Designing a minibinder against an archaeal Mrr domain protein

The binder covers a mostly helical surface on an archaeal type IV restriction endonuclease Mrr domain-containing protein. Exposed phenylalanines and a valine form a nonpolar patch, bordered by basic side chains and a polar loop. The 63-residue binder meets it mainly with its first and third helices and the loop after helix 1.

Target sequence: MSLGKTDAEKNLYELTKTMLLKKQLKLIEKPDELILRGKSGKKWKFDLIVQNDNSEKFGIFVKDWKREISVTQLRQLNKACRDIDEIAGGILVCNQITSFAEDFSEHFGVQILSRGRLVSKLRNYNYNY

Starting binder sequence: QPFEELKRRFYEIMMYYEDDSEAISALRELLSEFAGFIDDPEIRELFKYIRRVIRELKEELQQ

Predicted starting complex, target first:
Amino acid sequence: MSLGKTDAEKNLYELTKTMLLKKQLKLIEKPDELILRGKSGKKWKFDLIVQNDNSEKFGIFVKDWKREISVTQLRQLNKACRDIDEIAGGILVCNQITSFAEDFSEHFGVQILSRGRLVSKLRNYNYNY
Amino acid sequence: QPFEELKRRFYEIMMYYEDDSEAISALRELLSEFAGFIDDPEIRELFKYIRRVIRELKEELQQ
Repeated sequence: MSLGKTDAEKNLYELTKTMLLKKQLKLIEKPDELILRGKSGKKWKFDLIVQNDNSEKFGIFVKDWKREISVTQLRQLNKACRDIDEIAGGILVCNQITSFAEDFSEHFGVQILSRGRLVSKLRNYNYNY
Repeated sequence: QPFEELKRRFYEIMMYYEDDSEAISALRELLSEFAGFIDDPEIRELFKYIRRVIRELKEELQQ
């Protein structure tokens, strides 16, 4: 538990888990369940995997970097999702994103959640507008 | 517009070259093709970004 920290000050992984649990999604976080072998034979490691009500699994990369992520991280998440039949899609969580990475995500259909957007979602959920 | 064309070509390489080594080669050729436009600040910034991507792809090949 973050002592005295606001949502904006918590580490990104913790914020992501809080948001997913508030959405009542099934969260897979055991390390041996987060490494999946793809059709290519490559092993892919996710930071989290979530399962929706339709048993569809989504792979999550959490990049808690001070600098912005690049299109490289989005490309790797997309490759992992395409290589693993049981993964229906991907979500990349980061602190900062460039306009290039944001534009790129729109072409791939990989979701991006920045820290700011994640904190905003948590505040809106709590206020129940 | 050279900036928009460079950006479009960059995204295509990142989307369609599954092999990281081939993507690196294609990105280097792309930079060489647009080298004549680097006086444009927007193109100069995109060059820096693409060079970062090339470095990141090289690091992934070492894994």

Nothing here is measured in a lab: all structures and outcomes are computed predictions. Each design mutates the running best, initially the starting binder, and is compared with it.

Design 1. With Y11Q, D19V, E56Q and L57V, the binder is predicted to bind far more loosely. Originally, its Tyr11 lies against target Asp103, Phe104 and His107 and hydrogen bonds to the Phe100 backbone, while its Glu56 hydrogen bonds to target Ser70 and Thr72. The variant has no reliable placement, so no single mutation can be blamed. All are dropped.

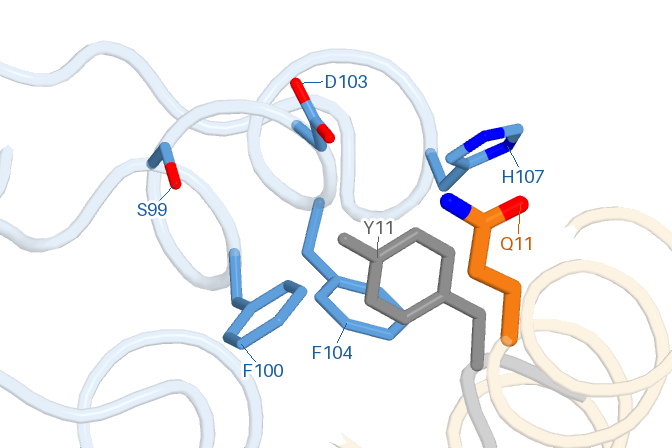
Y11Q near target Phe100, Asp103, Phe104 and His107, with the old side chain gray, the new one orange and target residues blue. These views use one predicted model apiece and draw its polar contacts as dashes; the text follows the consensus of the predictions, so the two can differ.

Design 2. For F10Y, the computed binding verdict is steady. This helix 1 ring still touches target Val71, now reaches Phe100 and Phe104, and hydrogen bonds to the Phe100 backbone. Losses elsewhere, including the salt bridge from binder Lys7 to target Asp103, may offset those gains. Phe10 stays.

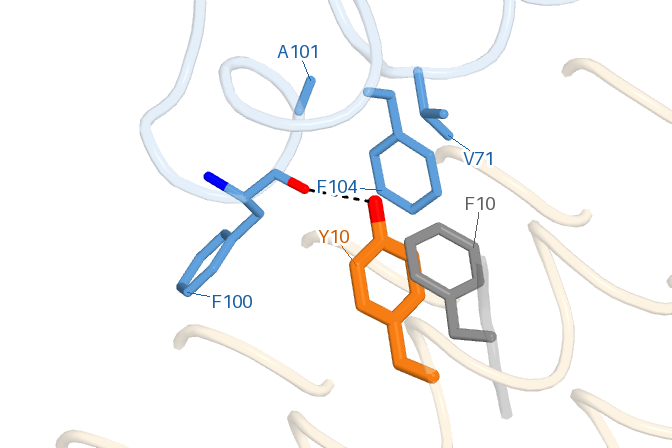
F10Y beside target Val71, Phe100 and Phe104.

Design 3. Once M14Q, Y17I, D20N and Y49E are made, the binder is expected to grip more loosely than the running best. Binder Asn20 has only a hydrogen bond to target Arg75, where aspartate formed salt bridges with Arg75 and Lys79. Binder Gln14 stops packing against Arg75, and Glu49 keeps the tyrosine's hydrogen bonds but loses its packing on target Ser70 and Val71. Lost charge pairing and nonpolar contact could both matter. The set is discarded.

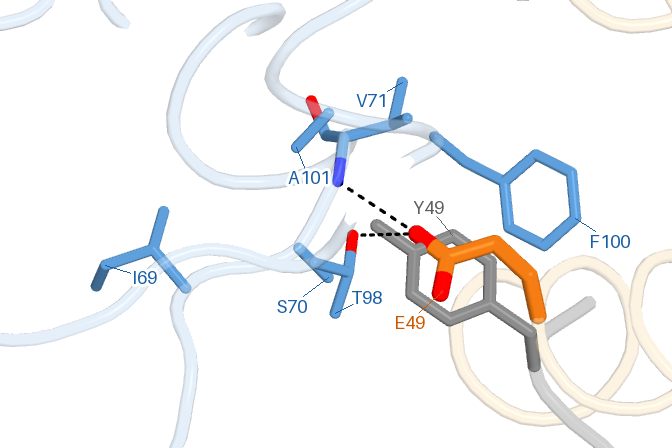
Y49E near target Ser70, Val71, Thr98 and Phe100.

Design 4. Carrying R52H, E56Y, L57I and E60Y, all in helix 3, the binder is predicted to fall far short of the running best. Its His52 loses arginine's contacts with the target loop, including a salt bridge to Glu68. Its Tyr56 and Tyr60 give up hydrogen bonds to target Ser70, Thr72 and Gln76, although Tyr56 finds Arg67. Rings seem poor replacements for this polar network, and none of the mutations is kept.

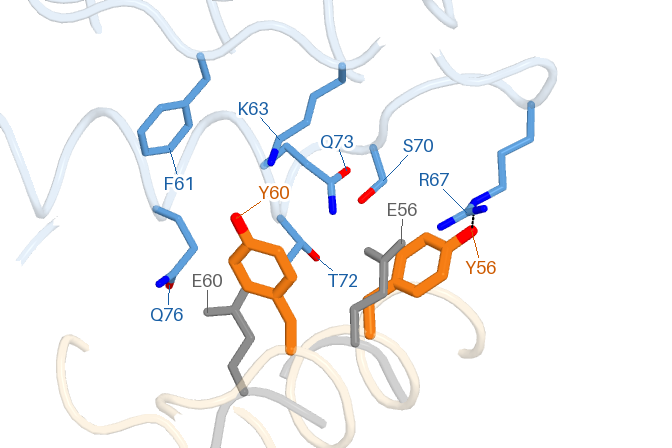
E56Y and E60Y near target Arg67, Ser70, Thr72 and Gln76.

Design 5. Once F37Y is made, the modelled interaction is preserved. Neither ring at this binder loop position makes lasting contact with the target, so the added hydroxyl presumably has nothing to offer. The running best stands.

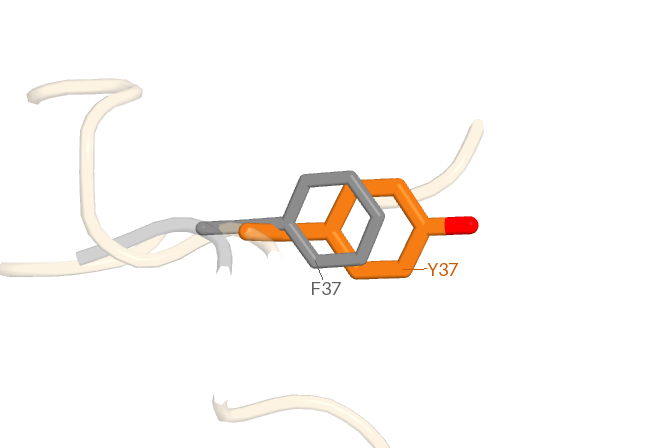
F37Y, with no target residue close enough to draw.

Design 6. The E42R variant is predicted to bind as before. This helix 3 position stays clear of the target with either side chain, which probably explains why reversing its charge matters so little. Glu42 is retained.

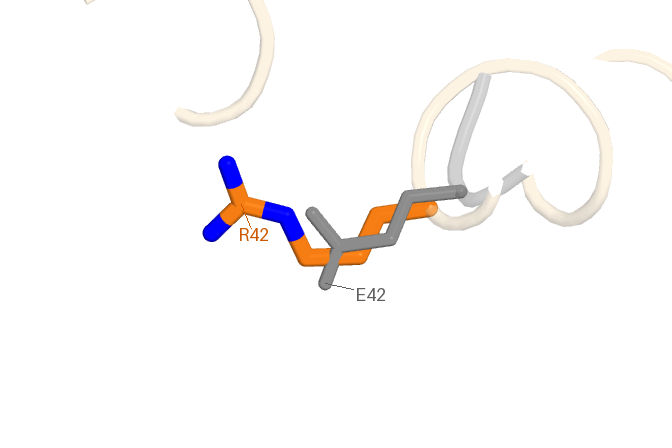
E42R, with no target residue near enough to show.

Design 7. For Y49F, the computed verdict is much worsened. Binder Tyr49, in helix 3, packs against target Ser70, Val71, Thr98 and Phe100 and hydrogen bonds to Thr98 and the Val71 backbone. Phenylalanine keeps only the packing on Val71 and Phe100. Since the residues differ by just a hydroxyl, that group appears to be a key anchor. Tyr49 stays.

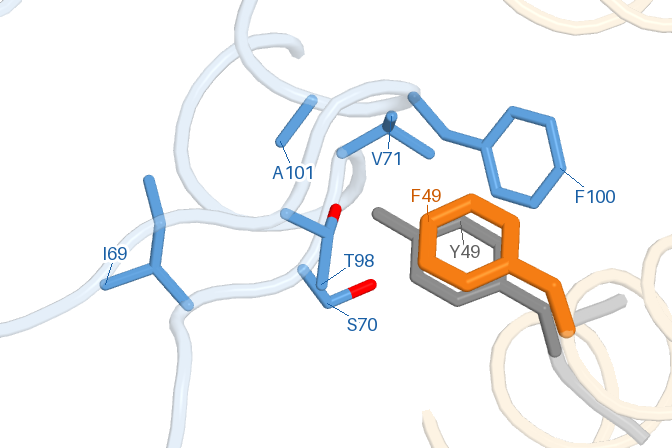
Y49F among target Ser70, Val71, Thr98 and Phe100.

Design 8. With D19R, D20E, Y49R and R52S, the binder's predicted grip is far looser than the running best's. Its Glu20 preserves the salt bridges to target Arg75 and Lys79, but its Ser52 lets go of the target. Binder Arg49 pairs with target Glu68 while losing the tyrosine's hydrogen bonds. That loss echoes design 7 and is a likely contributor. The set is rejected.

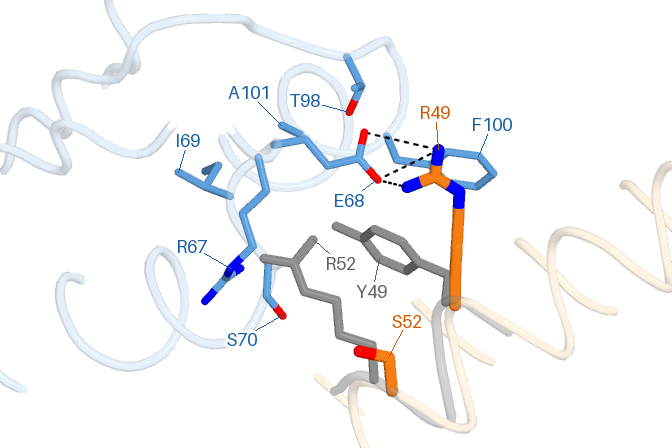
Y49R and R52S near target Arg67, Glu68, Thr98 and Phe100.

Design 9. With E18P included, the binder is expected to outbind the running best. This loop residue keeps its backbone hydrogen bonds to target Arg75 and Lys79 but loses its salt bridge to Arg82, so its contacts do not explain the gain. Proline restricts backbone motion and may hold the loop in a suitable shape. This design becomes the running best.

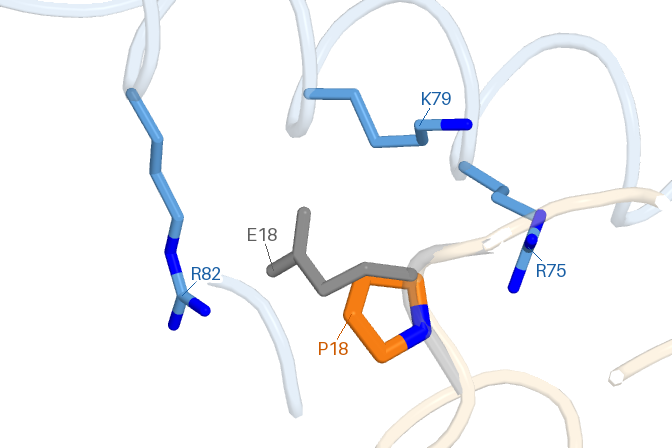
E18P beside target Arg75, Lys79 and Arg82.

Design 10. Once Y17I is made, the predicted interaction holds level. This binder loop residue hydrogen bonds to target Arg75 through its backbone, which isoleucine does equally well. A salt bridge from binder Glu56 to target Arg67, present in the running best, disappears without evident cost. Tyr17 remains.

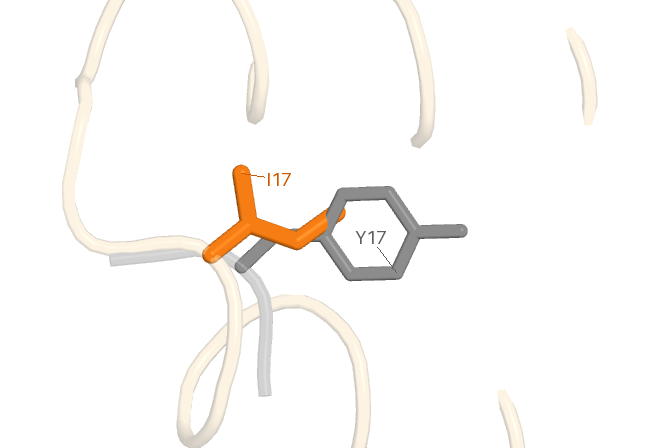
Y17I, with no target residue within drawing range.

Design 11. With E56Y alone, the binder is predicted to bind much more loosely. Tyrosine still rests on target Thr72 but loses glutamate's hydrogen bonds to Ser70 and Thr72 and its salt bridge to Arg67. Binder Tyr49 and Arg52 also lose hydrogen bonds, suggesting that the bulky ring unsettles the neighbouring network. Glu56 stays.

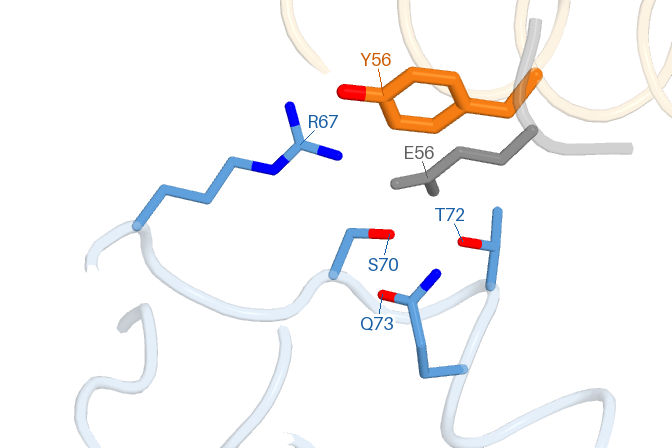
E56Y near target Arg67, Ser70 and Thr72.

Design 12. For F10L, M15H, Y17K and L57F, the computed verdict is sharply worsened. In the running best, binder Phe10 touches target Val71, Met15 lies on target Phe104 and Phe108, and binder Leu57 meets target Arg75. Disturbed packing is plausible, but the variant cannot be positioned with confidence, leaving the cause unresolved. Nothing carries forward.

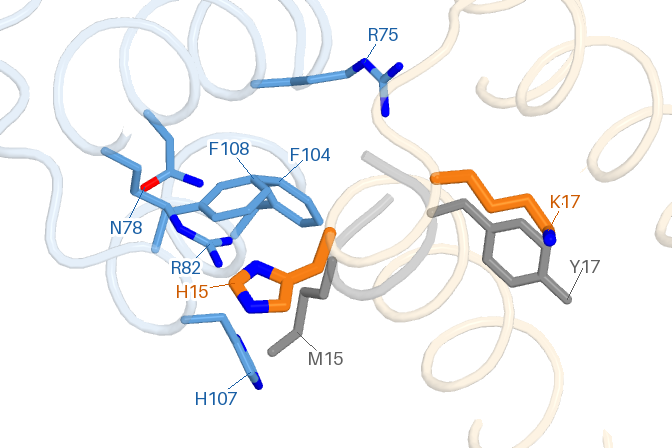
M15H and Y17K near target Arg75, Phe104 and Phe108.

Design 13. Once F3L, D19V, R52S and E56Q are made, the binder is expected to grip far less tightly. Its Leu3 no longer reaches target Phe100, and its Ser52 loses arginine's hydrogen bond to the target Glu68 backbone. Binder Gln56 keeps the hydrogen bonds to target Ser70 and Thr72 but, being neutral, forms no salt bridge with Arg67. These losses cannot be weighed separately, and the set is dropped.

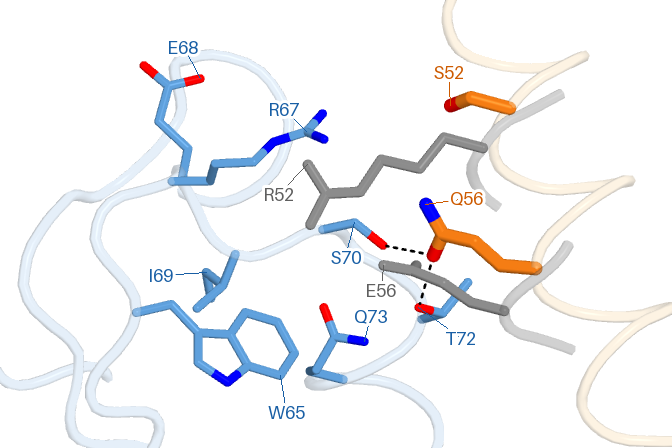
E56Q and R52S near target Arg67, Glu68, Ser70 and Thr72.

Design 14. Carrying M15Y, the binder is predicted to outperform the running best. Like methionine, this helix 1 tyrosine packs against target Phe104 and Phe108, but it also reaches Asn78, and its backbone hydrogen bonds to Arg82. A broad ring with a polar tip seems well suited to where the aromatic patch meets polar residues. M15Y joins E18P in the running best.

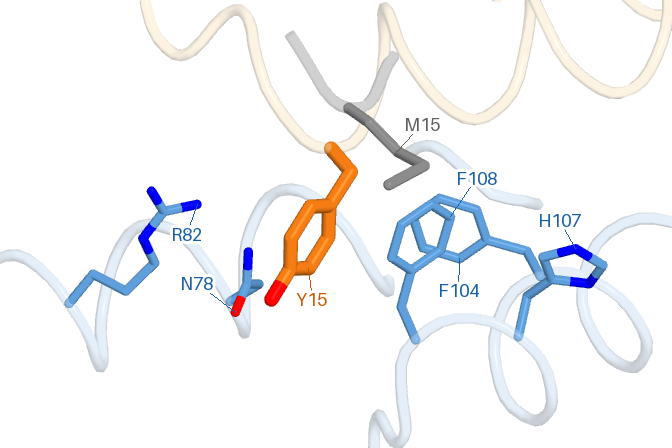
M15Y among target Asn78, Arg82, Phe104 and Phe108.

Design 15. Once R8M, E45A, V53S and E60L are made, the modelled interaction is strengthened. Binder Met8 packs against target His107, where arginine had no lasting contact. Binder Leu60 stays against target Gln76 without glutamate's hydrogen bond, while its Ser53 only grazes the target and its Ala45 stays clear. Added nonpolar contact may help, but no mutation can be credited individually. All four carry forward.

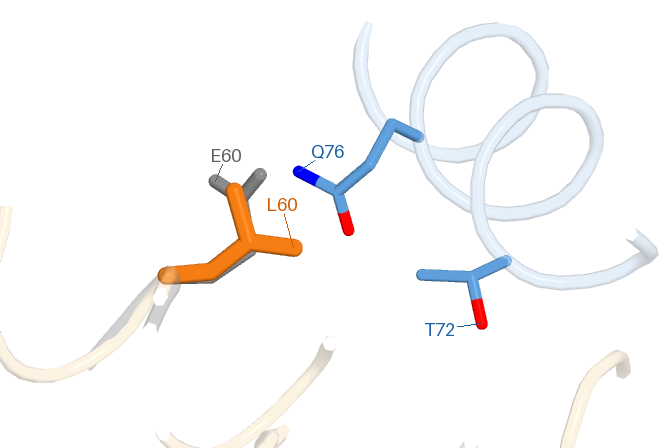
E60L beside target Thr72 and Gln76.

Design 16. With F10Y on this newer background, the binder is predicted to bind as before. Either ring simply packs against target Val71, and the extra hydrogen bond of design 2 is absent. The hydroxyl again appears dispensable, so Phe10 stays.

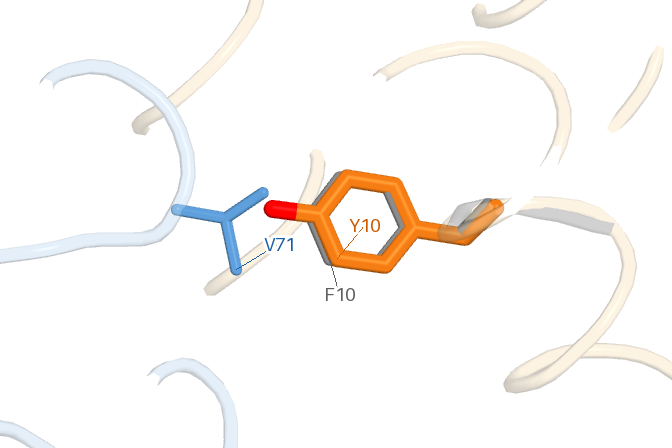
F10Y next to target Val71.

Design 17. For E12V, the computed verdict is steady. Glutamate and valine at this helix 1 position both merely brush target Phe108, probably too lightly for their chemistry to matter. The mutation is not kept.

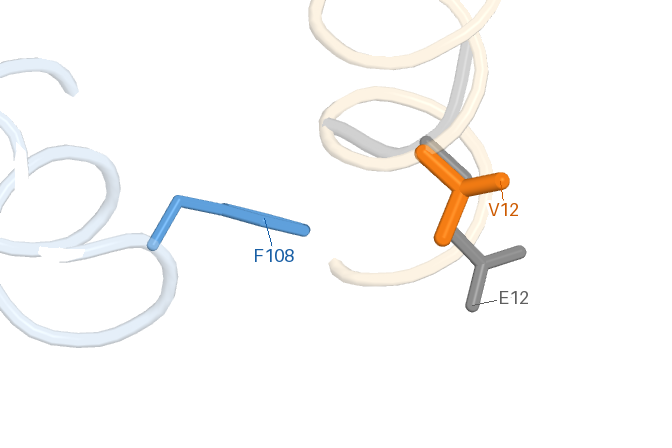
E12V near target Phe108.

The overall best is design 15, carrying R8M, M15Y, E18P, E45A, V53S and E60L. Its interface is modelled with confidence, and it is predicted to bind far better than the starting binder.

Final binder sequence: QPFEELKMRFYEIMYYYPDDSEAISALRELLSEFAGFIDDPEIRALFKYIRRSIRELKELLQQ

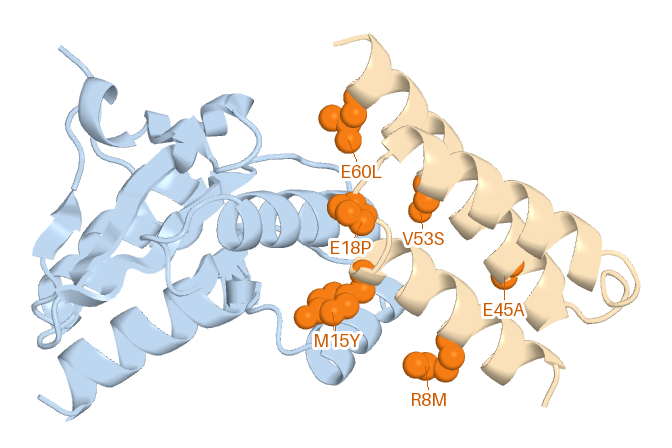
The final complex, with the target pale blue, the binder pale orange and side chains that differ from the start as orange spheres.

For this target, the predictions favor large aromatic and nonpolar side chains over Val71, Phe100, Phe104 and Phe108. Binder Phe3, Phe10, Tyr11, Met14 and Tyr15 supply them, with the clearest evidence for tyrosine at 15; Met8 extends the cover to target His107. Beside the target's basic residues, they favor proline at binder position 18 and are consistent with an acid at 20, facing target Arg75 and Lys79.

On binder helix 3, they favor precise polar contacts: Tyr49 bonding to target Thr98 and the Val71 backbone, and Glu56 bonding to target Ser70 and Thr72. Avoid removing the hydroxyl at 49 or placing tyrosine at 56. Binder Arg52 also looks worth keeping, though it is only ever replaced alongside other mutations. The substitutions tried singly at binder positions 10, 12, 17, 37 and 42 offer no predicted gain.